Nanobody substitutions against a Sphingomonas DUF6894 domain-containing protein

Target sequence: MPAYRFRLCTPDHHPHTAERRELPDLRQALIAGHSLARALLRHRNGRTPVRGSLDIEDDGDQPVARILLADLARQLS

Starting nanobody (VHH) sequence: QVQLVETGGGLVQPGGSLRLSCTASGYTSDDVLMNWVRQAPGKGLEWLSGIWVLLNSPYYVDSVKGRFTISRDNAKNTLYLQMNSLQPDDTAVYFCARNDLGTGSAEYSYWGQGTQVTVSS

Folding the sequences together gives this model.
């Protein structure tokens, strides 16, 4: 089963632990990425705006998607 | 409540091109992945391409990259698949299908009836 890595990337370039999931194809990786990105946006405290991206990489460490969190937040509000 | 209707299928010679359309009606949403899926004779369903409508971001399976282009006209709620360099093994029924991203489910929420594409001399 293919594996994908989901990595939060922030402007301060702090390394973040990537979450690894085995998923059957890119479509399901996109669906999982959307769910993770929405979860990151769901709670707001005094640390707005949300900055950064959720990046999806395949088994070969190739980028397959980049979800800009500010853009997603704007579109969902 | 949501209806998806595909058009644009037909008979084309090898190397030819077709443009498929999928018009959505009823309750529509932008928090969706809109997809093209095909089923060749005697085969299972094959996901080909999807567009994340909110972000207008297209995605493709490797086997169709460079030949197929997914796009959308937001004003018309119409999804397109431009298919170039068609070969006989592209012969299939092509379906438009929707994933509702807010559910988190990989199951398709709505399907069209399909449109037949036949590539033959």
């Amino acid at each position: 089963m293919p594996a994908y890595r989901f990595r939060l990337c922030t402007p301060d370039h702090h390394p973040h632990t990537a979450e690894r999931r085995e998923l059957p194809d890119l479509r399901q990786a996109l669906i999982a990425g959307h769910s993770l990105a929405r979860a990151l946006l769901r709670h707001r405290n005094g640390r707005t705006p949300v900055r950064g991206s959720l990046d999806i990489e395949d088994d070969g460490d190739q980028p397959v998607a980049r979800i800009l969190l500010a853009d997603l937040a704007r579109q969902l509000s | 409540q949501v209806q998806l209707v595909e058009t644009g299928g037909g008979l084309v010679q090898p190397g030819g091109s077709l443009r498929l359309s999928c018009t959505a009606s009823g309750y529509t949403s932008d928090d969706v992945l809109m997809n093209w899926v095909r089923q060749a004779p005697g085969k299972g369903l094959e996901w080909l391409s999807g567009i994340w409508v909110l972000l207008n971001s297209p995605y493709y399976v490797d086997s169709v990259k460079g030949r197929f282009t997914i796009s959308r006209d937001n004003a018309k709620n119409t999804l397109y698949l431009q298919m170039n360099s068609l070969q006989p093994d592209d012969t299939a029924v092509y379906f438009c299908a929707r994933n509702d991203l807010g559910t988190g489910s990989a199951e398709y929420s709505y399907w069209g009836q399909g449109t037949q594409v036949t590539v033959s001399s």

The site on this DUF6894 protein centred on a helix running through Leu26, Arg27, Gln28, Leu30, Ile31, His34 and Arg38, with a strand from Val64 to Ile67 and further helical residues around Gln75. Numbering is sequential along each chain and follows no antibody scheme. All structures and binding effects here were predicted by computer, and none was measured.

Round 1 changed alanine 106 to aspartate in the binder's CDR3. The alanine lay against target Gln28 and made a backbone hydrogen bond to target Arg27. Predicted affinity fell sharply. Asp106 kept both contacts and added a hydrogen bond to Gln28, while binder Leu33 gained target Leu30 and binder Leu54 lost target Leu76. The contacts hardly explain the drop, though partly burying a carboxylate may have been costly.

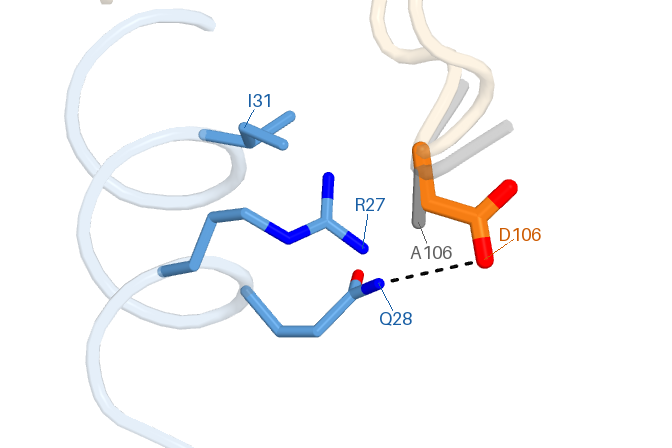
Alanine 106 (gray) to aspartate (orange), with target Arg27, Gln28 and Ile31 in blue. Throughout, dashed lines are the polar contacts of just the one model drawn; only those that persist from model to model count as bonds in the text.

In round 2 the substitution was asparagine 99 to aspartate, also in CDR3. Asn99 hydrogen-bonded to target Arg27 and touched target Ile31. Predicted affinity held about level, so the asparagine stayed. Asp99 formed a salt bridge with Arg27 and still touched Ile31, with some reshuffling of nearby contacts. The charge pair perhaps only repaid the cost of shedding water.

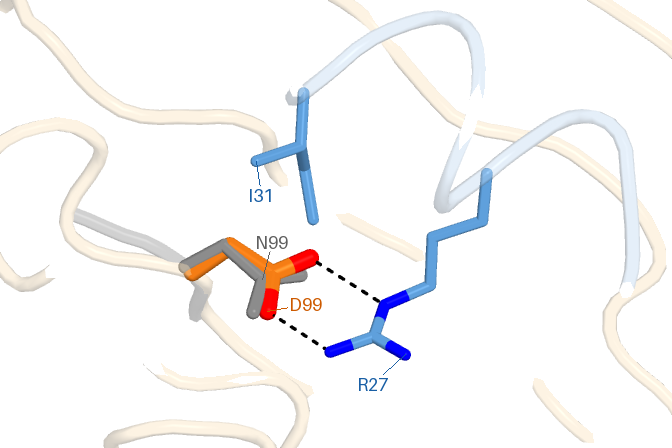
Asparagine 99 to aspartate, beside target Arg27 and Ile31.

Round 3 took alanine 106 to tryptophan, at the spot facing target Arg27 and Gln28. The result was a large fall in predicted affinity. No reliable binding pose emerged, but a plausible reading is that an indole needed more room than this part of the helix offered.

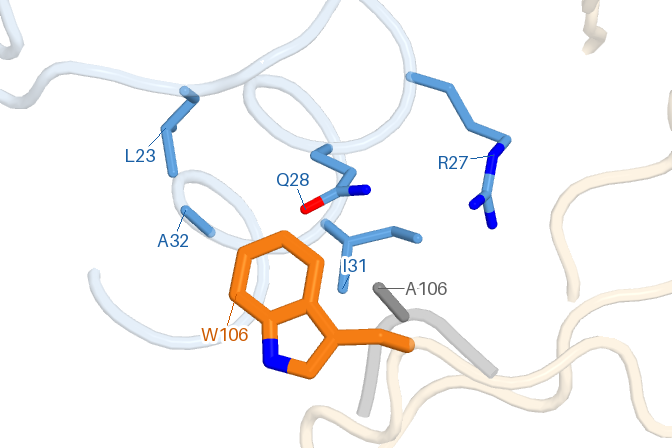
Alanine 106 to tryptophan, among target Leu23, Arg27, Gln28, Ile31 and Ala32.

Round 4 changed asparagine 99 to tryptophan, replacing the amide that met target Arg27 and Ile31. Predicted affinity dropped steeply, and the binder could not be placed with confidence. Since the similarly sized aspartate had been tolerated, this position probably suited a compact side chain able to accept a hydrogen bond from the arginine.

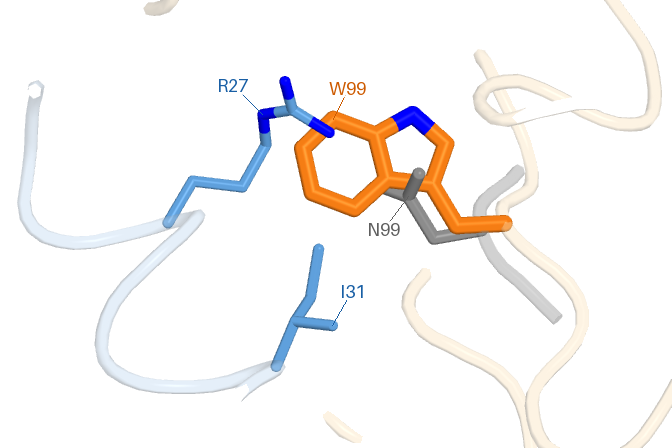
Asparagine 99 to tryptophan, laid onto the earlier pose near target Arg27 and Ile31.

Round 5 moved to CDR2 with tyrosine 59 to tryptophan. The tyrosine rested on target Leu30 and Ala65, spanning helix and strand. Predicted affinity fell a long way. The modelled complex was too uncertain to give contacts, though the fused ring may have been too bulky for that junction.

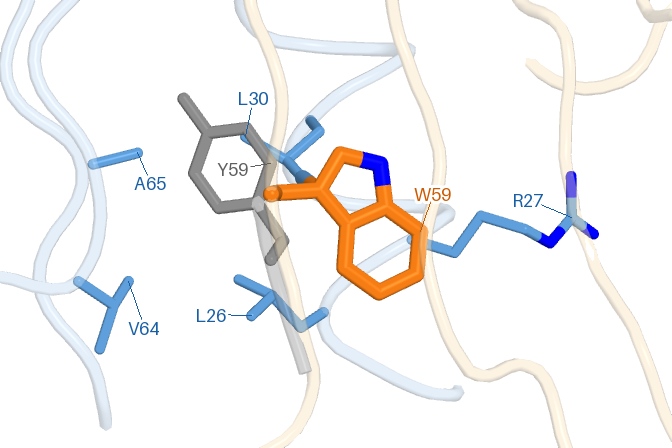
Tyrosine 59 to tryptophan, with target Leu26, Arg27, Leu30, Val64 and Ala65.

In round 6 came leucine 33 to tyrosine, in CDR1, where the leucine leaned on target Arg27. Predicted affinity fell. Tyr33 reached target Leu30 and Ile31 instead, and binder Asn99 lost its own contact with Ile31. The larger residue seemed to gain its new contacts at the expense of existing packing.

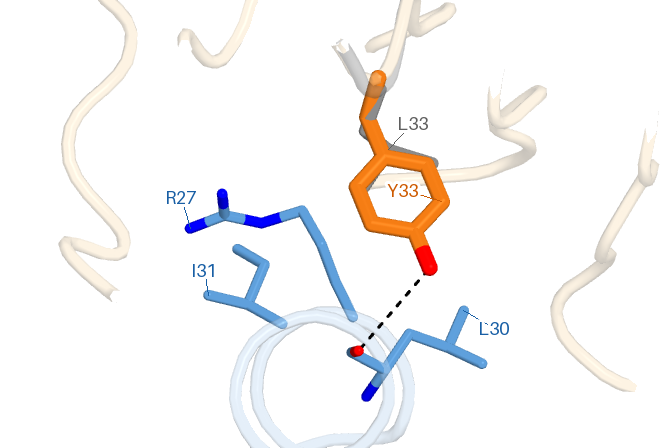
Leucine 33 to tyrosine, facing target Arg27, Leu30 and Ile31.

Round 7 changed alanine 106 to glycine, removing the methyl group beside target Gln28. Here predicted affinity went down. The backbone hydrogen bond to target Arg27 survived, but the packing against Gln28 disappeared, and the loop may have become looser. Taken with aspartate and tryptophan, this suggested that a methyl group was about the size the spot could use.

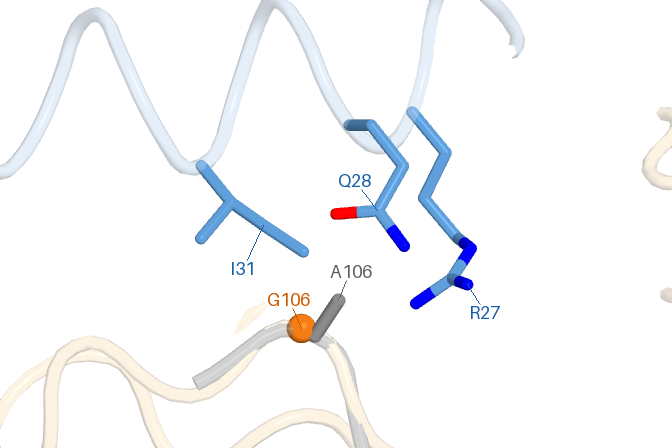
Alanine 106 to glycine, next to target Arg27, Gln28 and Ile31.

Round 8 tried tyrosine 59 to histidine, swapping the ring that covered target Leu30 and Ala65. There was little change in predicted affinity, and tyrosine was retained. His59 kept both contacts and added a hydrogen bond to the backbone of target Val64. A single flat ring apparently sufficed for the packing, and the extra bond brought no evident net gain.

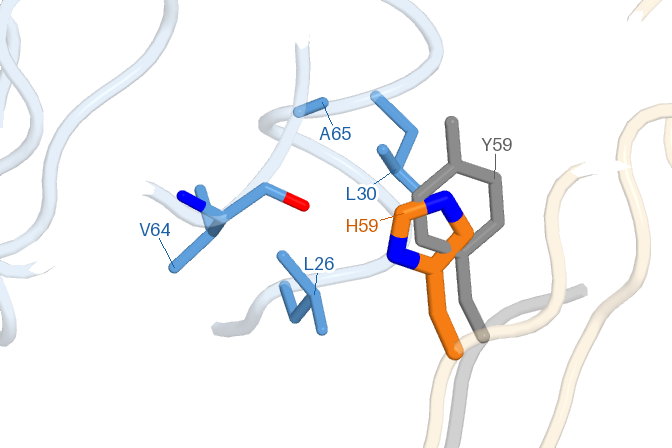
Tyrosine 59 to histidine, with target Leu26, Leu30, Val64 and Ala65.

Round 9 changed asparagine 35 to lysine in CDR1. Asn35 only grazed target Arg27. Predicted affinity fell heavily, with no trustworthy pose to inspect. A longer, positively charged side chain could have repelled the arginine or crowded the binder residues around it.

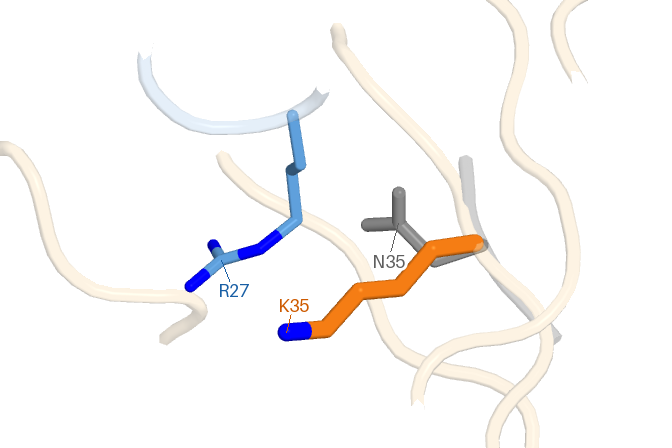
Asparagine 35 to lysine, superimposed on the earlier pose beside target Arg27.

For round 10 the substitution was leucine 33 to arginine, replacing a nonpolar contact with target Arg27. A steep fall in predicted affinity followed, and the binding arrangement was left unresolved. Like tyrosine, arginine was probably too large here, and it would also have brought two positive charges together.

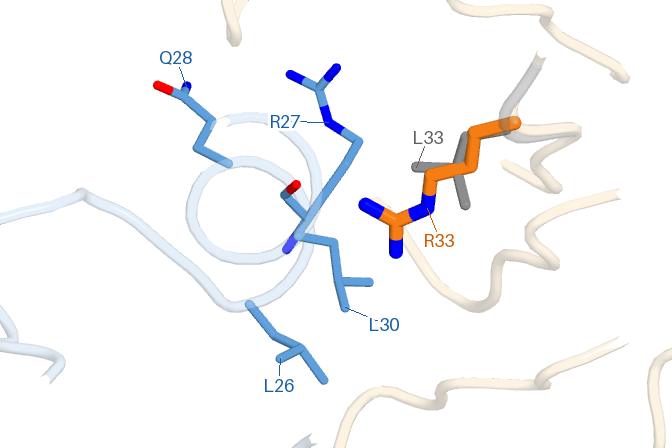
Leucine 33 to arginine, laid onto the earlier pose with target Leu26, Arg27, Gln28 and Leu30.

Round 11 changed leucine 101 to threonine in CDR3, where the leucine sat against target His34. Predicted affinity barely moved, leaving the starting design as the running best. Thr101 only brushed target Arg38. Binder Leu33 and Trp52 both picked up target Ile31, while binder Asp31, Trp52 and Leu54 lost contacts with target His34, Ile67 and Leu76, respectively. The gains and losses may have cancelled out.

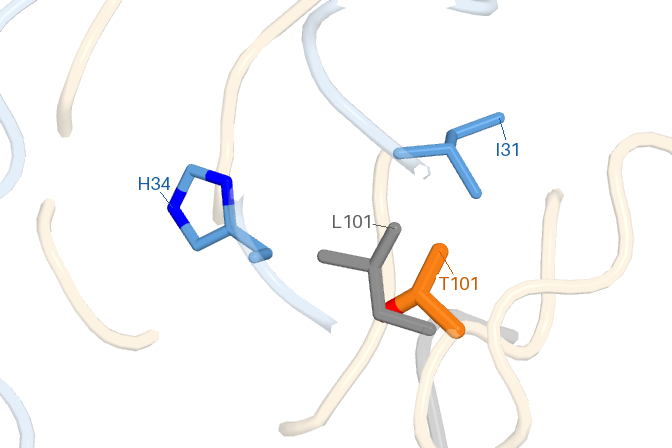
Leucine 101 to threonine, near target Ile31 and His34.

Round 12 took glycine 102 to glutamate, at a CDR3 position with no consistent target contact. Predicted affinity rose, and this variant became the running best. Glu102 made only glancing contact with target Arg38, so direct contacts did not explain the gain. Longer-range attraction to that arginine, or a less flexible loop, might have contributed.

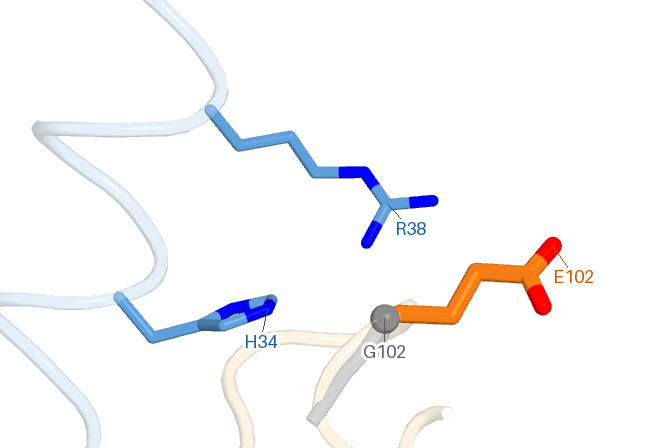
Glycine 102 to glutamate, with target His34 and Arg38.

With Glu102 carried forward, round 13 changed tyrosine 108 to aspartate in CDR3. The tyrosine both lay against target Arg27 and hydrogen-bonded to it. Predicted affinity fell far below the running best, and no dependable pose was found. Despite its complementary charge, aspartate presumably lacked the reach and broad surface that the ring offered the arginine.

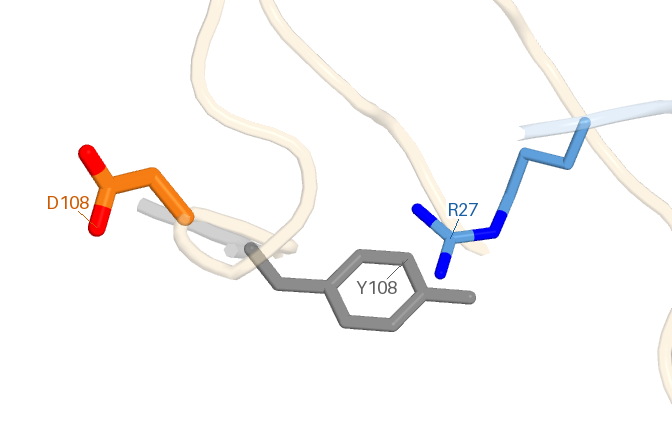
Tyrosine 108 to aspartate, beside target Arg27.

Round 14 changed tyrosine 59 to glutamine, again at the contact with target Leu30 and Ala65. The fall in predicted affinity was large. Gln59 still touched Leu30 but no longer Ala65. Alongside the histidine and tryptophan results, this pointed to a need for a modestly sized ring, which a flexible amide could not imitate.

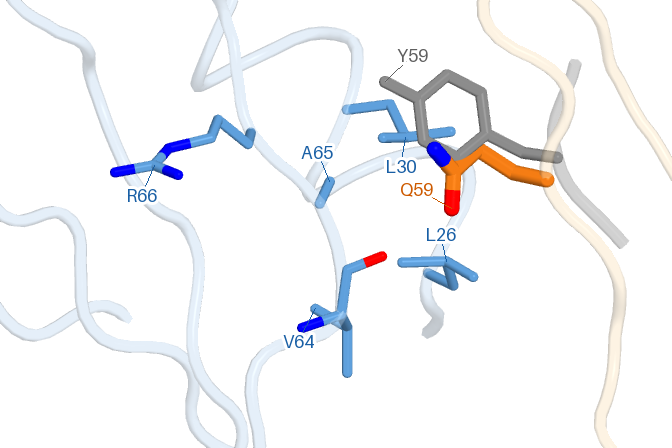
Tyrosine 59 to glutamine, among target Leu26, Leu30, Val64, Ala65 and Arg66.

In round 15 the substitution was serine 105 to phenylalanine in CDR3. The serine scarcely reached target Ile31. Predicted affinity dropped sharply. Phe105 did settle against Ile31, so the contacts alone gave no explanation. Accommodating the ring may have strained the loop right next to binder Ala106.

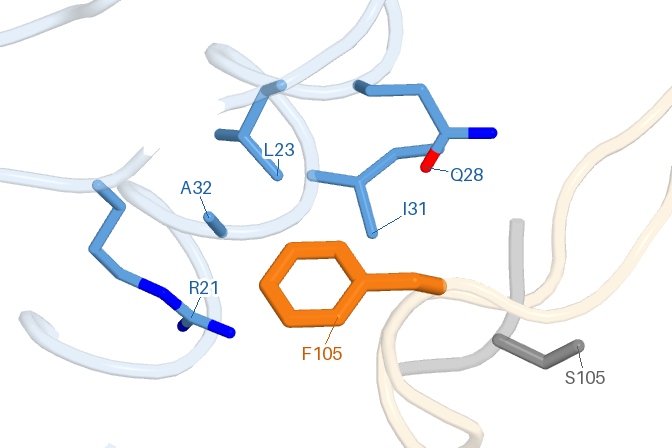
Serine 105 to phenylalanine, with target Arg21, Leu23, Gln28, Ile31 and Ala32.

Round 16 changed tryptophan 52 to phenylalanine in CDR2. In the running best, the tryptophan rested on target Ile67. Predicted affinity went up, and the substitution was kept. Phe52 lay against target Leu30 and His34 instead. Binder Leu33 shifted from target Arg27 to Ile31, and binder Trp47 gained target Leu30. Binder Asp31 lost its hydrogen bond to target His34, and binder Leu54 lost target Leu76. The smaller ring probably let the binder fit more snugly on the helix's nonpolar face.

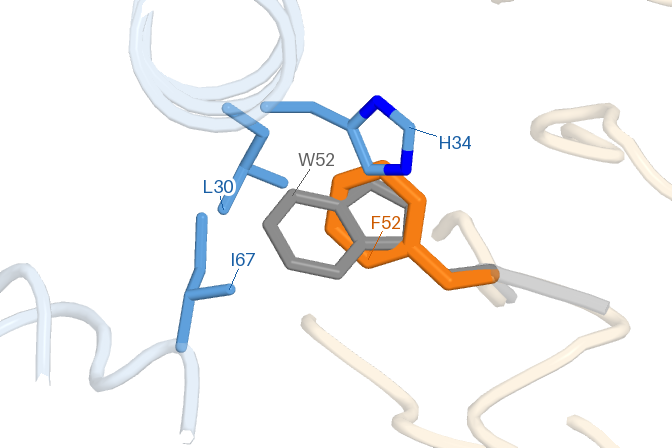
Tryptophan 52 to phenylalanine, with target Leu30, His34 and Ile67.

The best design overall combined Glu102 and Phe52, and its predicted affinity stood far above that of the start, with a confidently modelled interface.

Final sequence: QVQLVETGGGLVQPGGSLRLSCTASGYTSDDVLMNWVRQAPGKGLEWLSGIFVLLNSPYYVDSVKGRFTISRDNAKNTLYLQMNSLQPDDTAVYFCARNDLETGSAEYSYWGQGTQVTVSS

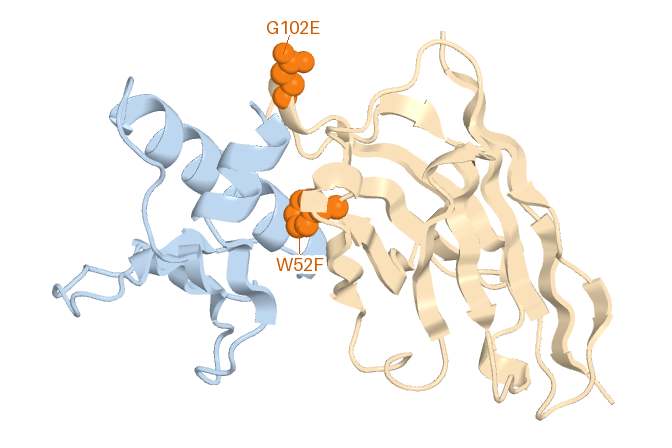
The whole final complex, with the target pale blue, the binder pale orange, and binder Phe52 and Glu102 as orange spheres.

For this target, the predictions favored a binder that surrounded target Arg27 with a compact hydrogen-bond acceptor at 99 (asparagine or aspartate), alanine at 106 and tyrosine at 108. They favored covering target Leu30, Ile31 and His34 with moderately sized nonpolar groups, leucine at 33 and phenylalanine at 52, and bridging to the strand with tyrosine or histidine at 59. Glutamate was preferred to glycine at 102, near target Arg38, while 101 accepted leucine or threonine. Binder Asp31 paired with Arg38, framework Trp47 covered target Leu26, Arg27 and Leu30, and binder Leu54 and Leu55 met target Gln75, Asp71 and Leu72, although these binder positions were never varied.

The predictions disfavored positive charge at binder positions 33 and 35, larger aromatics at 33, 59, 99, 105 and 106, loss of the ring at 59 or 108, and glycine or aspartate at 106. Side-chain fit generally seemed to count for more than an added hydrogen bond or salt bridge.